Mutating a minibinder against HypA

The target is the hydrogenase maturation factor HypA from Planctomycetota.

Target sequence: MHEVSLVRSLLNQVERLCEAHGGTAVTDVEVEIGPLSGVEPLLAREAFALLVADFGWPAAELTIEEVPLMAICQSCGAEVTVESFRFECPGCGSRSLKVTRGDQFRLLNVTLETATPMEPAS

Starting binder sequence: MVFILRLGDYEVRVTFTQHGDRVTIDLEDQFGRKARLTLDARTEPEEVEADENGEVYFRLRLRLQ

The predicted pose of the binder on its target:
Amino acid sequence: MHEVSLVRSLLNQVERLCEAHGGTAVTDVEVEIGPLSGVEPLLAREAFALLVADFGWPAAELTIEEVPLMAICQSCGAEVTVESFRFECPGCGSRSLKVTRGDQFRLLNVTLETATPMEPAS
Amino acid sequence: MVFILRLGDYEVRVTFTQHGDRVTIDLEDQFGRKARLTLDARTEPEEVEADENGEVYFRLRLRLQ
């Protein structure tokens, strides 16, 4: 399934980050999902719940930031929030818009726990 | 910035020192045991705890954007 493959790849990245920082557990994974990312938030949550125990972090939570579809009008330069997939500049009526945000599924933040032993006094 | 973590009679002094894009966290307990961590500026310590066995636990938030 599309979301399962994408979330697995993201969790592999999280695992590498956790290891690189000496983490013993991951407690929160934050992602961005936009309307043109190809990822459904509900399906991403279900995939995360399915996969996270395999990584040894069964208490880890997924935080999703759903972001708007944003574009810049190539005719007048206005910044446009594209609602209901209406690709038309409200200022000038142009349909020539360049998407600037809302087309990605990406990792924003990882929260992990570490343990640091104190060294004896010299 | 300096603050003290306490668990009963056990205390750890925690010192945060920023050098440009890096933060150094120095820890020293009342018995002279020490530790040091260096984090980049995109890493924020959210919680710090200590236990009697001389371990200090961090919850770190890594910002990737």

All structures and outcomes here come from computed predictions, and no affinity has been measured.

1. Is the binder variant Leu37→Tyr/Arg59→Gln/Leu60→Tyr expected to keep, gain or lose binding? It is likely to lose a great deal. In the starting binder, Leu60 forms backbone hydrogen bonds with target Leu112 and rests against it, Arg59 lies on target Thr111, and Leu37 grazes target Thr116. The variant has no reliable modelled complex, so its contacts are unknown. Tyrosine may be too bulky at 60, but simultaneous mutations cannot be judged separately.

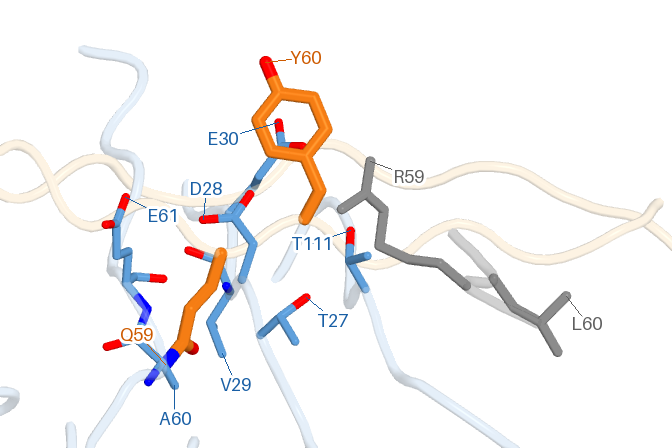
Leu60→Tyr and Arg59→Gln are overlaid on the earlier pose near target Glu30 and Thr111, with old side chains gray, new ones orange and target residues blue. These views use one predicted model apiece and draw its polar contacts as dashes; the text goes by what most predictions agree on, which may be fewer bonds.

2. Does Leu27→Ile/Phe58→Glu/Gln65→Leu still hold onto the target as well as before? No, it is predicted to hold far less well, with no trustworthy pose. Binder Leu27 touches target Met118, Phe58 pairs its backbone with target Thr114, and Gln65 hydrogen-bonds to target Arg106 and the Leu107 backbone. Leucine has no polar side chain to offer at 65, and a charge at 58 may unsettle the pairing strand.

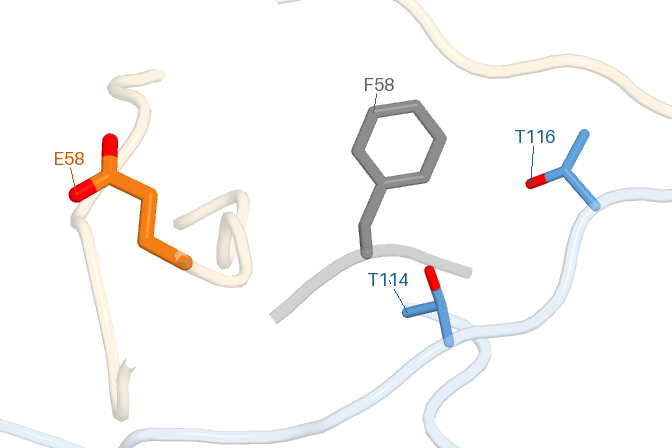
Phe58→Glu is overlaid on the earlier pose beside target Thr114 and Thr116.

3. What does Leu27→Phe/Arg33→Ser/Leu62→Phe do to binding? It is predicted to impair it severely, leaving the binder's placement uncertain. Binder Leu62 sits between target His21, on a helix, and Leu112, on a strand, where a rigid ring could be hard to fit. Binder Leu27 and Arg33 both meet target Met118, so that patch is altered too.

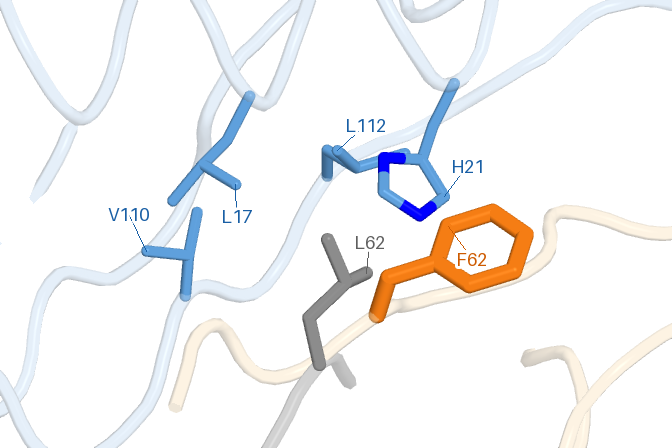
Leu62→Phe is overlaid on the earlier pose among target Leu17, His21, Val110 and Leu112.

4. Does Asp29→Glu/Phe58→His/Arg63→Tyr favour or disfavour binding? The prediction strongly disfavours it and yields no dependable complex. Binder Asp29 adjoins target Met118, while Arg63 only brushes target Leu108 and Asn109. Phe58 binds through its backbone, which histidine could also do, so the contacts offer no clear explanation.

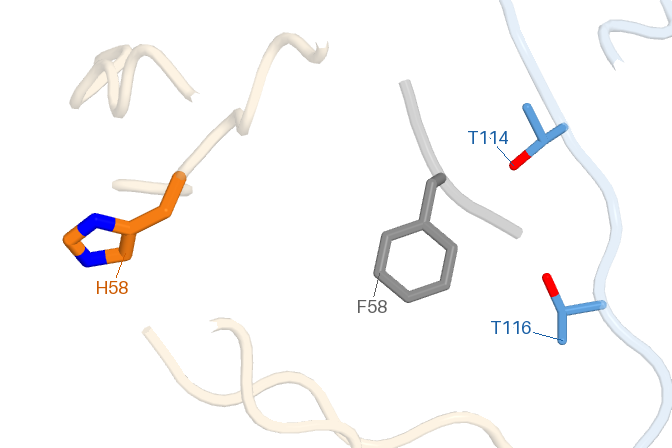
Phe58→His is overlaid on the earlier pose near target Thr114 and Thr116.

5. Is the interaction likely to be reinforced by Val12→Ala/Leu37→Phe/Arg59→Lys/Leu60→Ile? No, it is likely to be badly undermined, and the new contacts cannot be read. Binder Val12 and Leu37 are marginal to the interface. Lysine keeps the charge at 59 and isoleucine the greasiness at 60, but their different shapes may fit poorly against target Thr111 and Leu112.

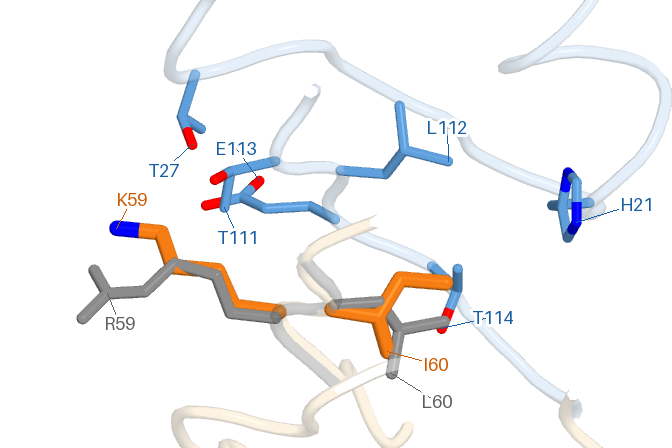
Leu60→Ile and Arg59→Lys appear with target Thr111, Leu112 and Glu113.

6. Would you expect Val56→Ala/Phe58→Leu/Leu62→Ile/Arg63→Asn to keep, gain or lose binding? It is predicted to gain. Binder Ala56, Leu58 and Ile62 retain the backbone bonds to target Thr116, Thr114 and Val110. Ile62 still nestles against target His21 and Leu112, and Asn63 remains peripheral. Binder positions 27 and 56 give up contact with target Met118, and Gln65 loses its bond to the target Leu107 backbone, so the contacts do not explain the gain. Smaller side chains may let the strand settle more comfortably. All four mutations carry forward into the parent sequence, the design on which further mutations are made.

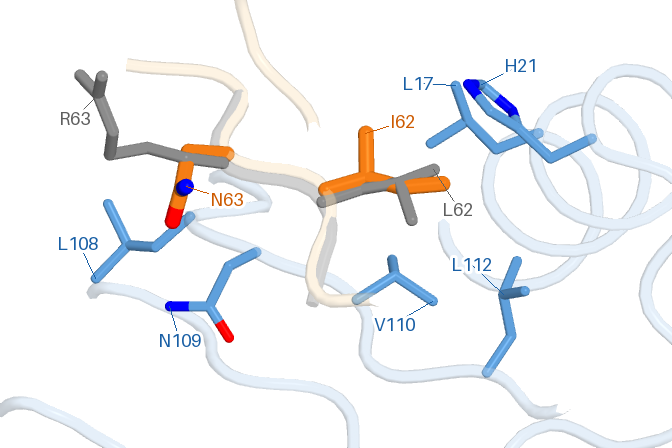
Leu62→Ile and Arg63→Asn are shown with target His21, Asn109, Val110 and Leu112.

7. Does Glu55→Ile/Ala56→Phe/Arg59→Ser/Leu64→Met hold on as well as the parent sequence? No, its predicted hold is much weaker, with no settled pose. In the parent, binder Arg59 forms a salt bridge with target Glu113, which serine cannot do. Binder Leu64 fits against target Leu17, Leu107 and Leu108, and Glu55 against target Pro117. A large ring at 56 might also crowd the backbone pairing with target Thr116.

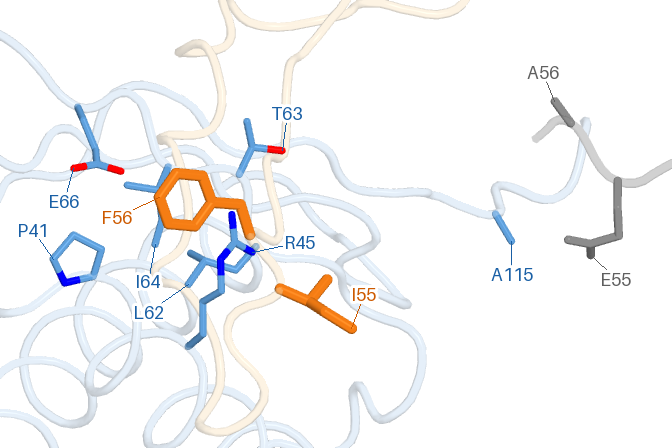
Ala56→Phe and Glu55→Ile are overlaid on the earlier pose, with target Pro41, Arg45, Ile64 and Ala115 drawn.

8. How does Lys34→Phe/Leu58→Lys/Arg61→Ile affect binding? It greatly impairs predicted binding, and no credible complex emerges. Binder Arg61 forms a salt bridge with target Glu30 and leans on Asn109, and isoleucine cannot supply that charge. Binder Lys34 and Leu58 bond through their backbones to target Glu119 and Thr114, so any harm there is probably indirect.

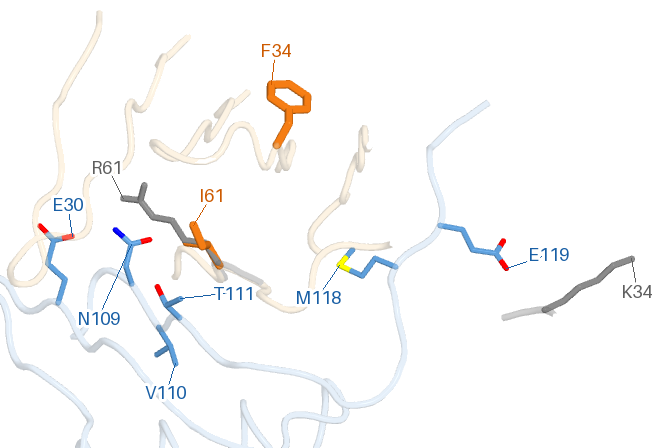
Arg61→Ile and Lys34→Phe are shown with target Glu30, Asn109 and Glu119.

9. Is binding favoured or disfavoured by Asp40→Ala/Gly54→Glu/Glu55→Ala/Arg59→Glu? It is heavily disfavoured in the prediction, which cannot place the binder with confidence. Reversing the charge at binder 59 could turn attraction to target Glu113 into repulsion. Binder Gly54 also acquires a side chain where its backbone meets target Met118. Binder Glu55 is shortened beside target Pro117, while Asp40 only skims target His21.

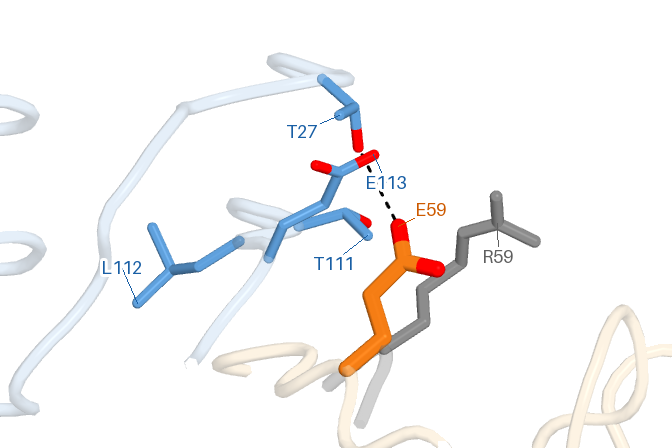
Arg59→Glu appears with target Thr27, Thr111, Leu112 and Glu113.

10. Is Asp29→Glu/Arg33→Tyr/Asn63→Leu/Leu64→Phe likely to reinforce the interaction? No, it is likely to weaken it sharply, leaving no reliable pose. Binder Leu64 both pairs with the target Leu108 backbone and sits in a cluster of target leucines, where phenylalanine may not fit. Binder Asp29 and Arg33 flank target Met118. Glu29 also appears in step 4, again alongside other suspects.

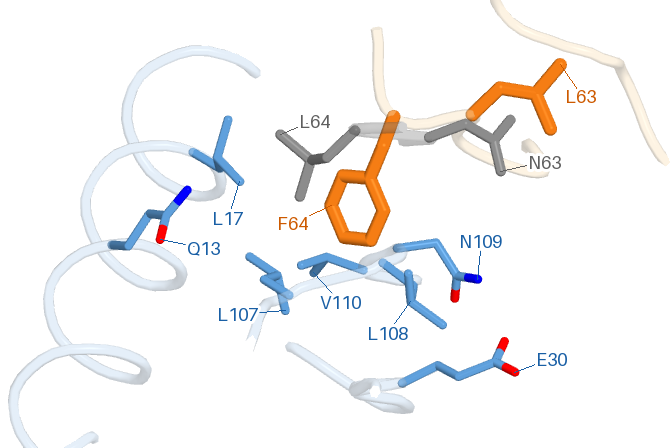
Leu64→Phe and Asn63→Leu are overlaid on the earlier pose near target Gln13, Leu17, Leu107 and Leu108.

11. Should Leu7→Asp/Tyr57→Arg/Leu58→Gln/Asn63→Ser keep, gain or lose binding? A large loss is expected, with the complex unresolved. Binder Tyr57 covers target Ala115, a small nonpolar surface that may suit a ring better than a charge. Binder Leu7 has no lasting target contact, so aspartate there, like glutamine at 58, might instead disturb the binder's own fold.

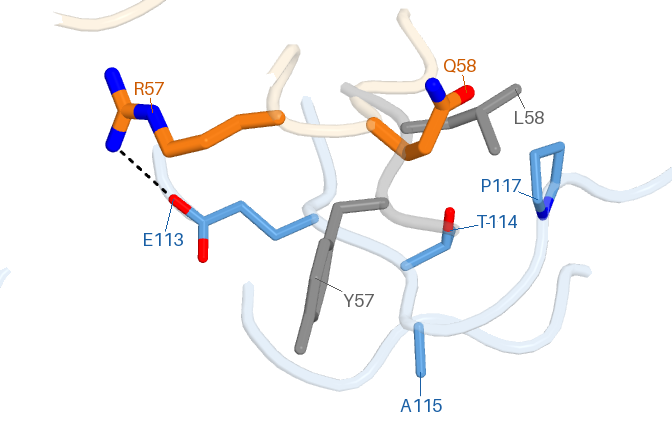
Leu58→Gln and Tyr57→Arg are shown with target Glu113, Thr114, Ala115 and Pro117.

12. Does Glu55→Gln/Arg61→Phe/Ile62→Met retain the parent's hold on the target? No, the modelled hold is far poorer and the pose uncertain. As in step 8, binder 61 loses the charge that pairs with target Glu30. Methionine also puts a longer, more flexible chain where binder Ile62 meets target His21 and Leu112.

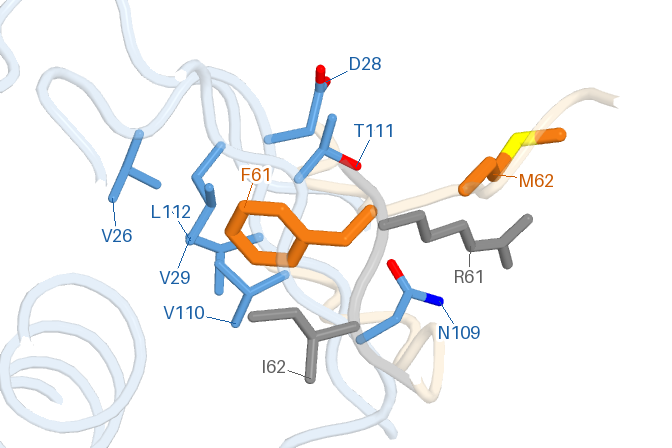
Ile62→Met and Arg61→Phe are overlaid on the earlier pose near target Asp28, Asn109, Val110 and Leu112.

13. What happens to binding with Leu58→Ile/Leu60→Gln/Asn63→Phe? It is predicted to fall steeply, without a convincing bound arrangement. Glutamine brings a polar amide to the place where binder Leu60 touches hydrophobic target Leu112. Since variants with tyrosine or isoleucine there also fare badly, leucine's shape may matter as well as its greasiness, though the mutations at 58 and 63 could contribute.

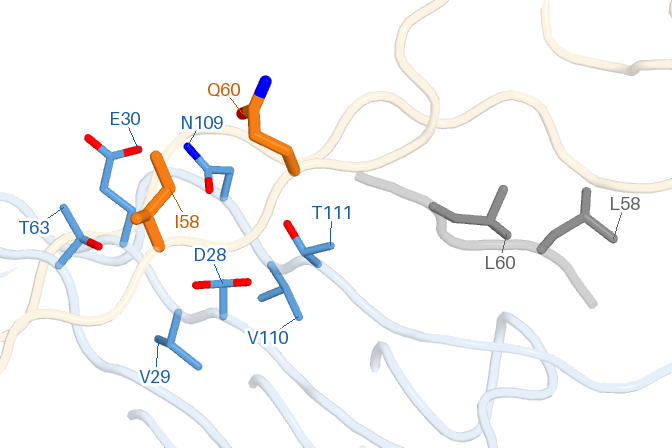
Leu60→Gln and Leu58→Ile are overlaid on the earlier pose near target Glu30, Val110 and Thr111.

14. Does Lys34→Arg/Leu37→Arg/Ile62→Thr favour or disfavour binding? It does neither, with predicted binding about the same. Binder Thr62 keeps the backbone bond to target Val110 but trades contact with target His21 and Leu112 for Leu17. Binder Arg37 reaches the target His21 backbone with a hydrogen bond, and Arg34 preserves the backbone pairing with target Glu119. Binder Glu55 also gains a bond to the target Thr116 backbone. Gains and losses may cancel, and the parent sequence stays as it is.

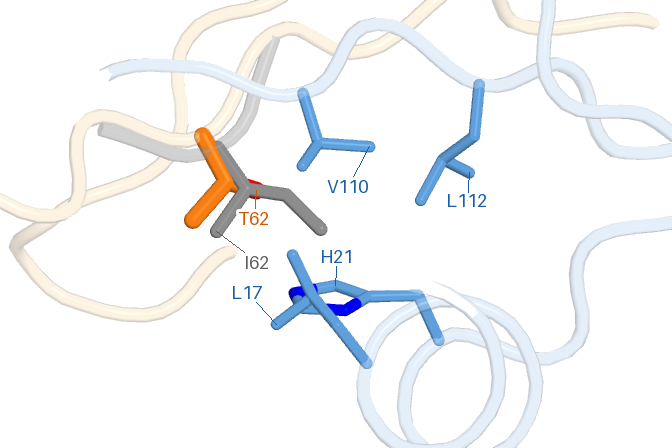
Ile62→Thr is shown among target Leu17, His21, Val110 and Leu112.

15. Might Val12→Lys/Arg42→Gln/Glu55→Ala/Gln65→Glu reinforce the interaction? No, it is expected to undermine it severely, and no firm pose results. Binder Glu55 lies against target Pro117 and Gln65 against target Leu108, while Val12 and Arg42 hardly reach the target. Alanine offers less surface at 55, and lysine at 12 might disrupt the binder's fold, but these modest contacts leave the cause open.

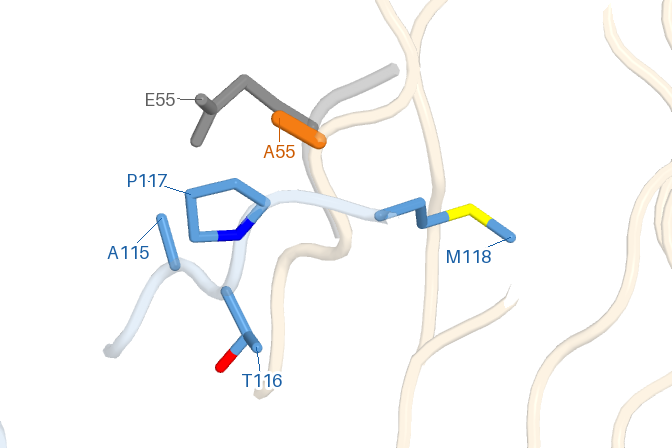
Glu55→Ala appears beside target Ala115, Thr116, Pro117 and Met118.

16. Is Asp40→Glu/Leu60→Phe/Leu64→Asn expected to keep, gain or lose binding? It is likely to lose heavily, with no well-defined complex. Two of the binder's hydrophobic contacts change together. Position 60 grows bulkier against target Leu112, and position 64 turns polar among target Leu17, Leu107 and Leu108. Either seems a likelier cause than lengthening the outlying binder Asp40.

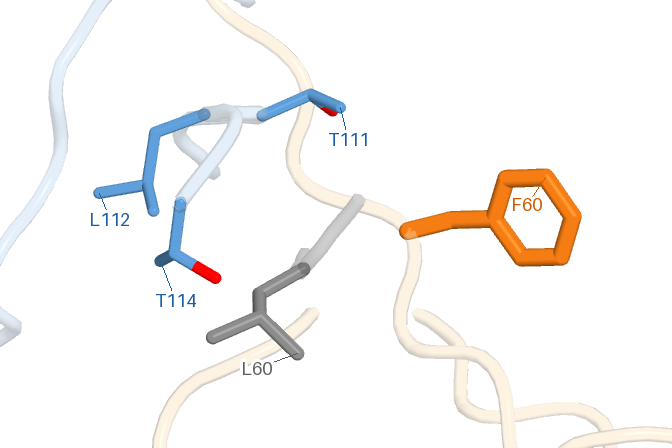
Leu60→Phe is overlaid on the earlier pose beside target Thr111, Leu112 and Thr114.

17. Does Gly32→Asn/Glu55→Asp/Tyr57→Trp/Arg61→Ser hold on as well as before? No, it is predicted to hold much less well, and its position is in doubt. Serine at binder 61 cannot form the salt bridge with target Glu30, a plausible cause given steps 8 and 12. Tryptophan also enlarges the binder's ring over target Ala115, and aspartate shortens its reach toward target Pro117.

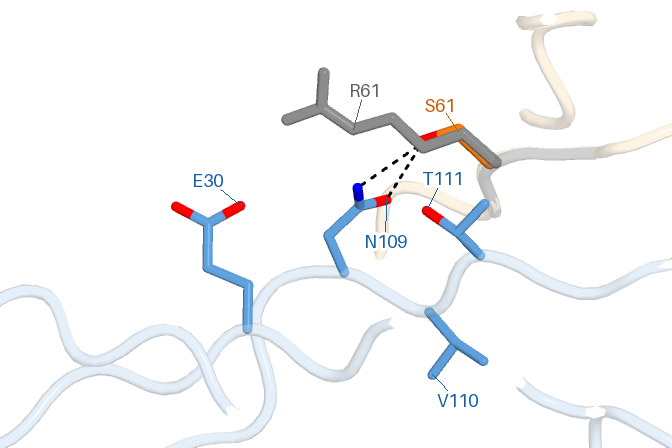
Arg61→Ser is shown with target Glu30, Asn109, Val110 and Thr111.

18. What does Lys34→Arg/Glu49→Ser/Glu55→Ile do to binding? It is predicted to enhance it. Binder Ile55 touches target Ala115 as well as Pro117, a nonpolar patch that plausibly suits it better than glutamate. Binder Arg34 keeps the backbone bond to target Glu119, Ser49 stays clear of the target, and Arg33 loses contact with target Met118. Ile55 cannot take sole credit, and its presence in step 7 shows that its companions matter. All three mutations are kept.

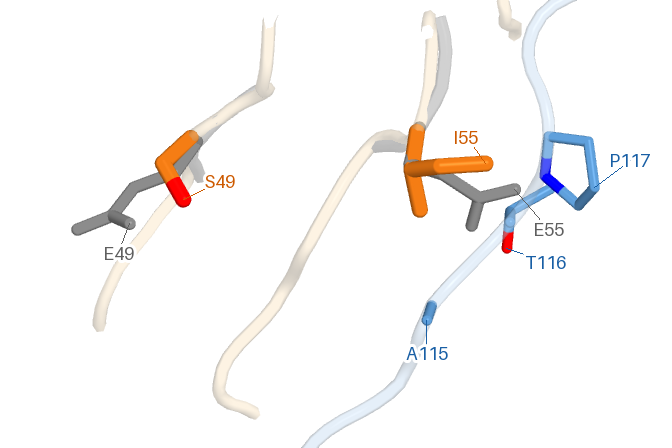
Glu55→Ile and Glu49→Ser are shown with target Ala115, Thr116 and Pro117.

The best design combines steps 6 and 18. Its modelled interface is confident, and its predicted binding is far better than that of the starting binder.

Final binder sequence: MVFILRLGDYEVRVTFTQHGDRVTIDLEDQFGRRARLTLDARTEPEEVSADENGIAYLRLRINLQ

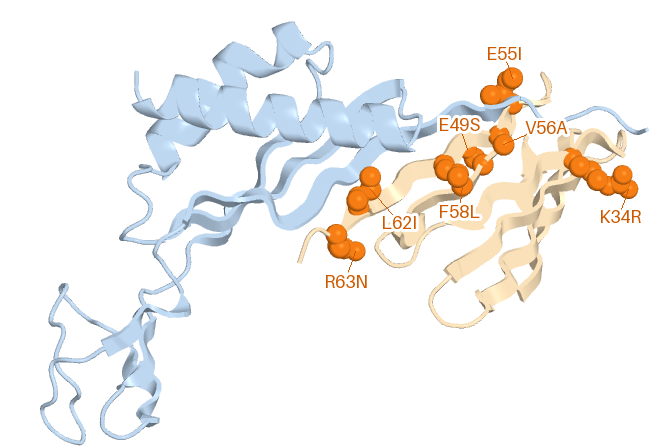
The whole final complex shows the target in pale blue, the binder in pale orange and the side chains that differ from the start as orange spheres.

What does this target want from a binder? The predictions favour a strand that pairs with the target's own. Binder positions 54, 56, 58, 60, 62 and 64 make backbone hydrogen bonds to target Met118, Thr116, Thr114, Leu112, Val110 and Leu108, and binder 34 adds a link to target Glu119.

Along that stretch they favour small residues at 54 and 56 and leucine at 58, 60 and 64. Isoleucine suits 62, where threonine is tolerated in one combination. On the strand's other face, they favour Ile55 and Tyr57 over target Pro117 and Ala115, Arg59 near target Glu113, and Arg61 paired with target Glu30.

The predictions discourage aromatic rings at binder 56, 60, 62 and 64, polar side chains at 58, 60 and 64, and replacing either of those arginines, even with lysine at 59. Because every step changes several residues, these preferences are inferences from combinations.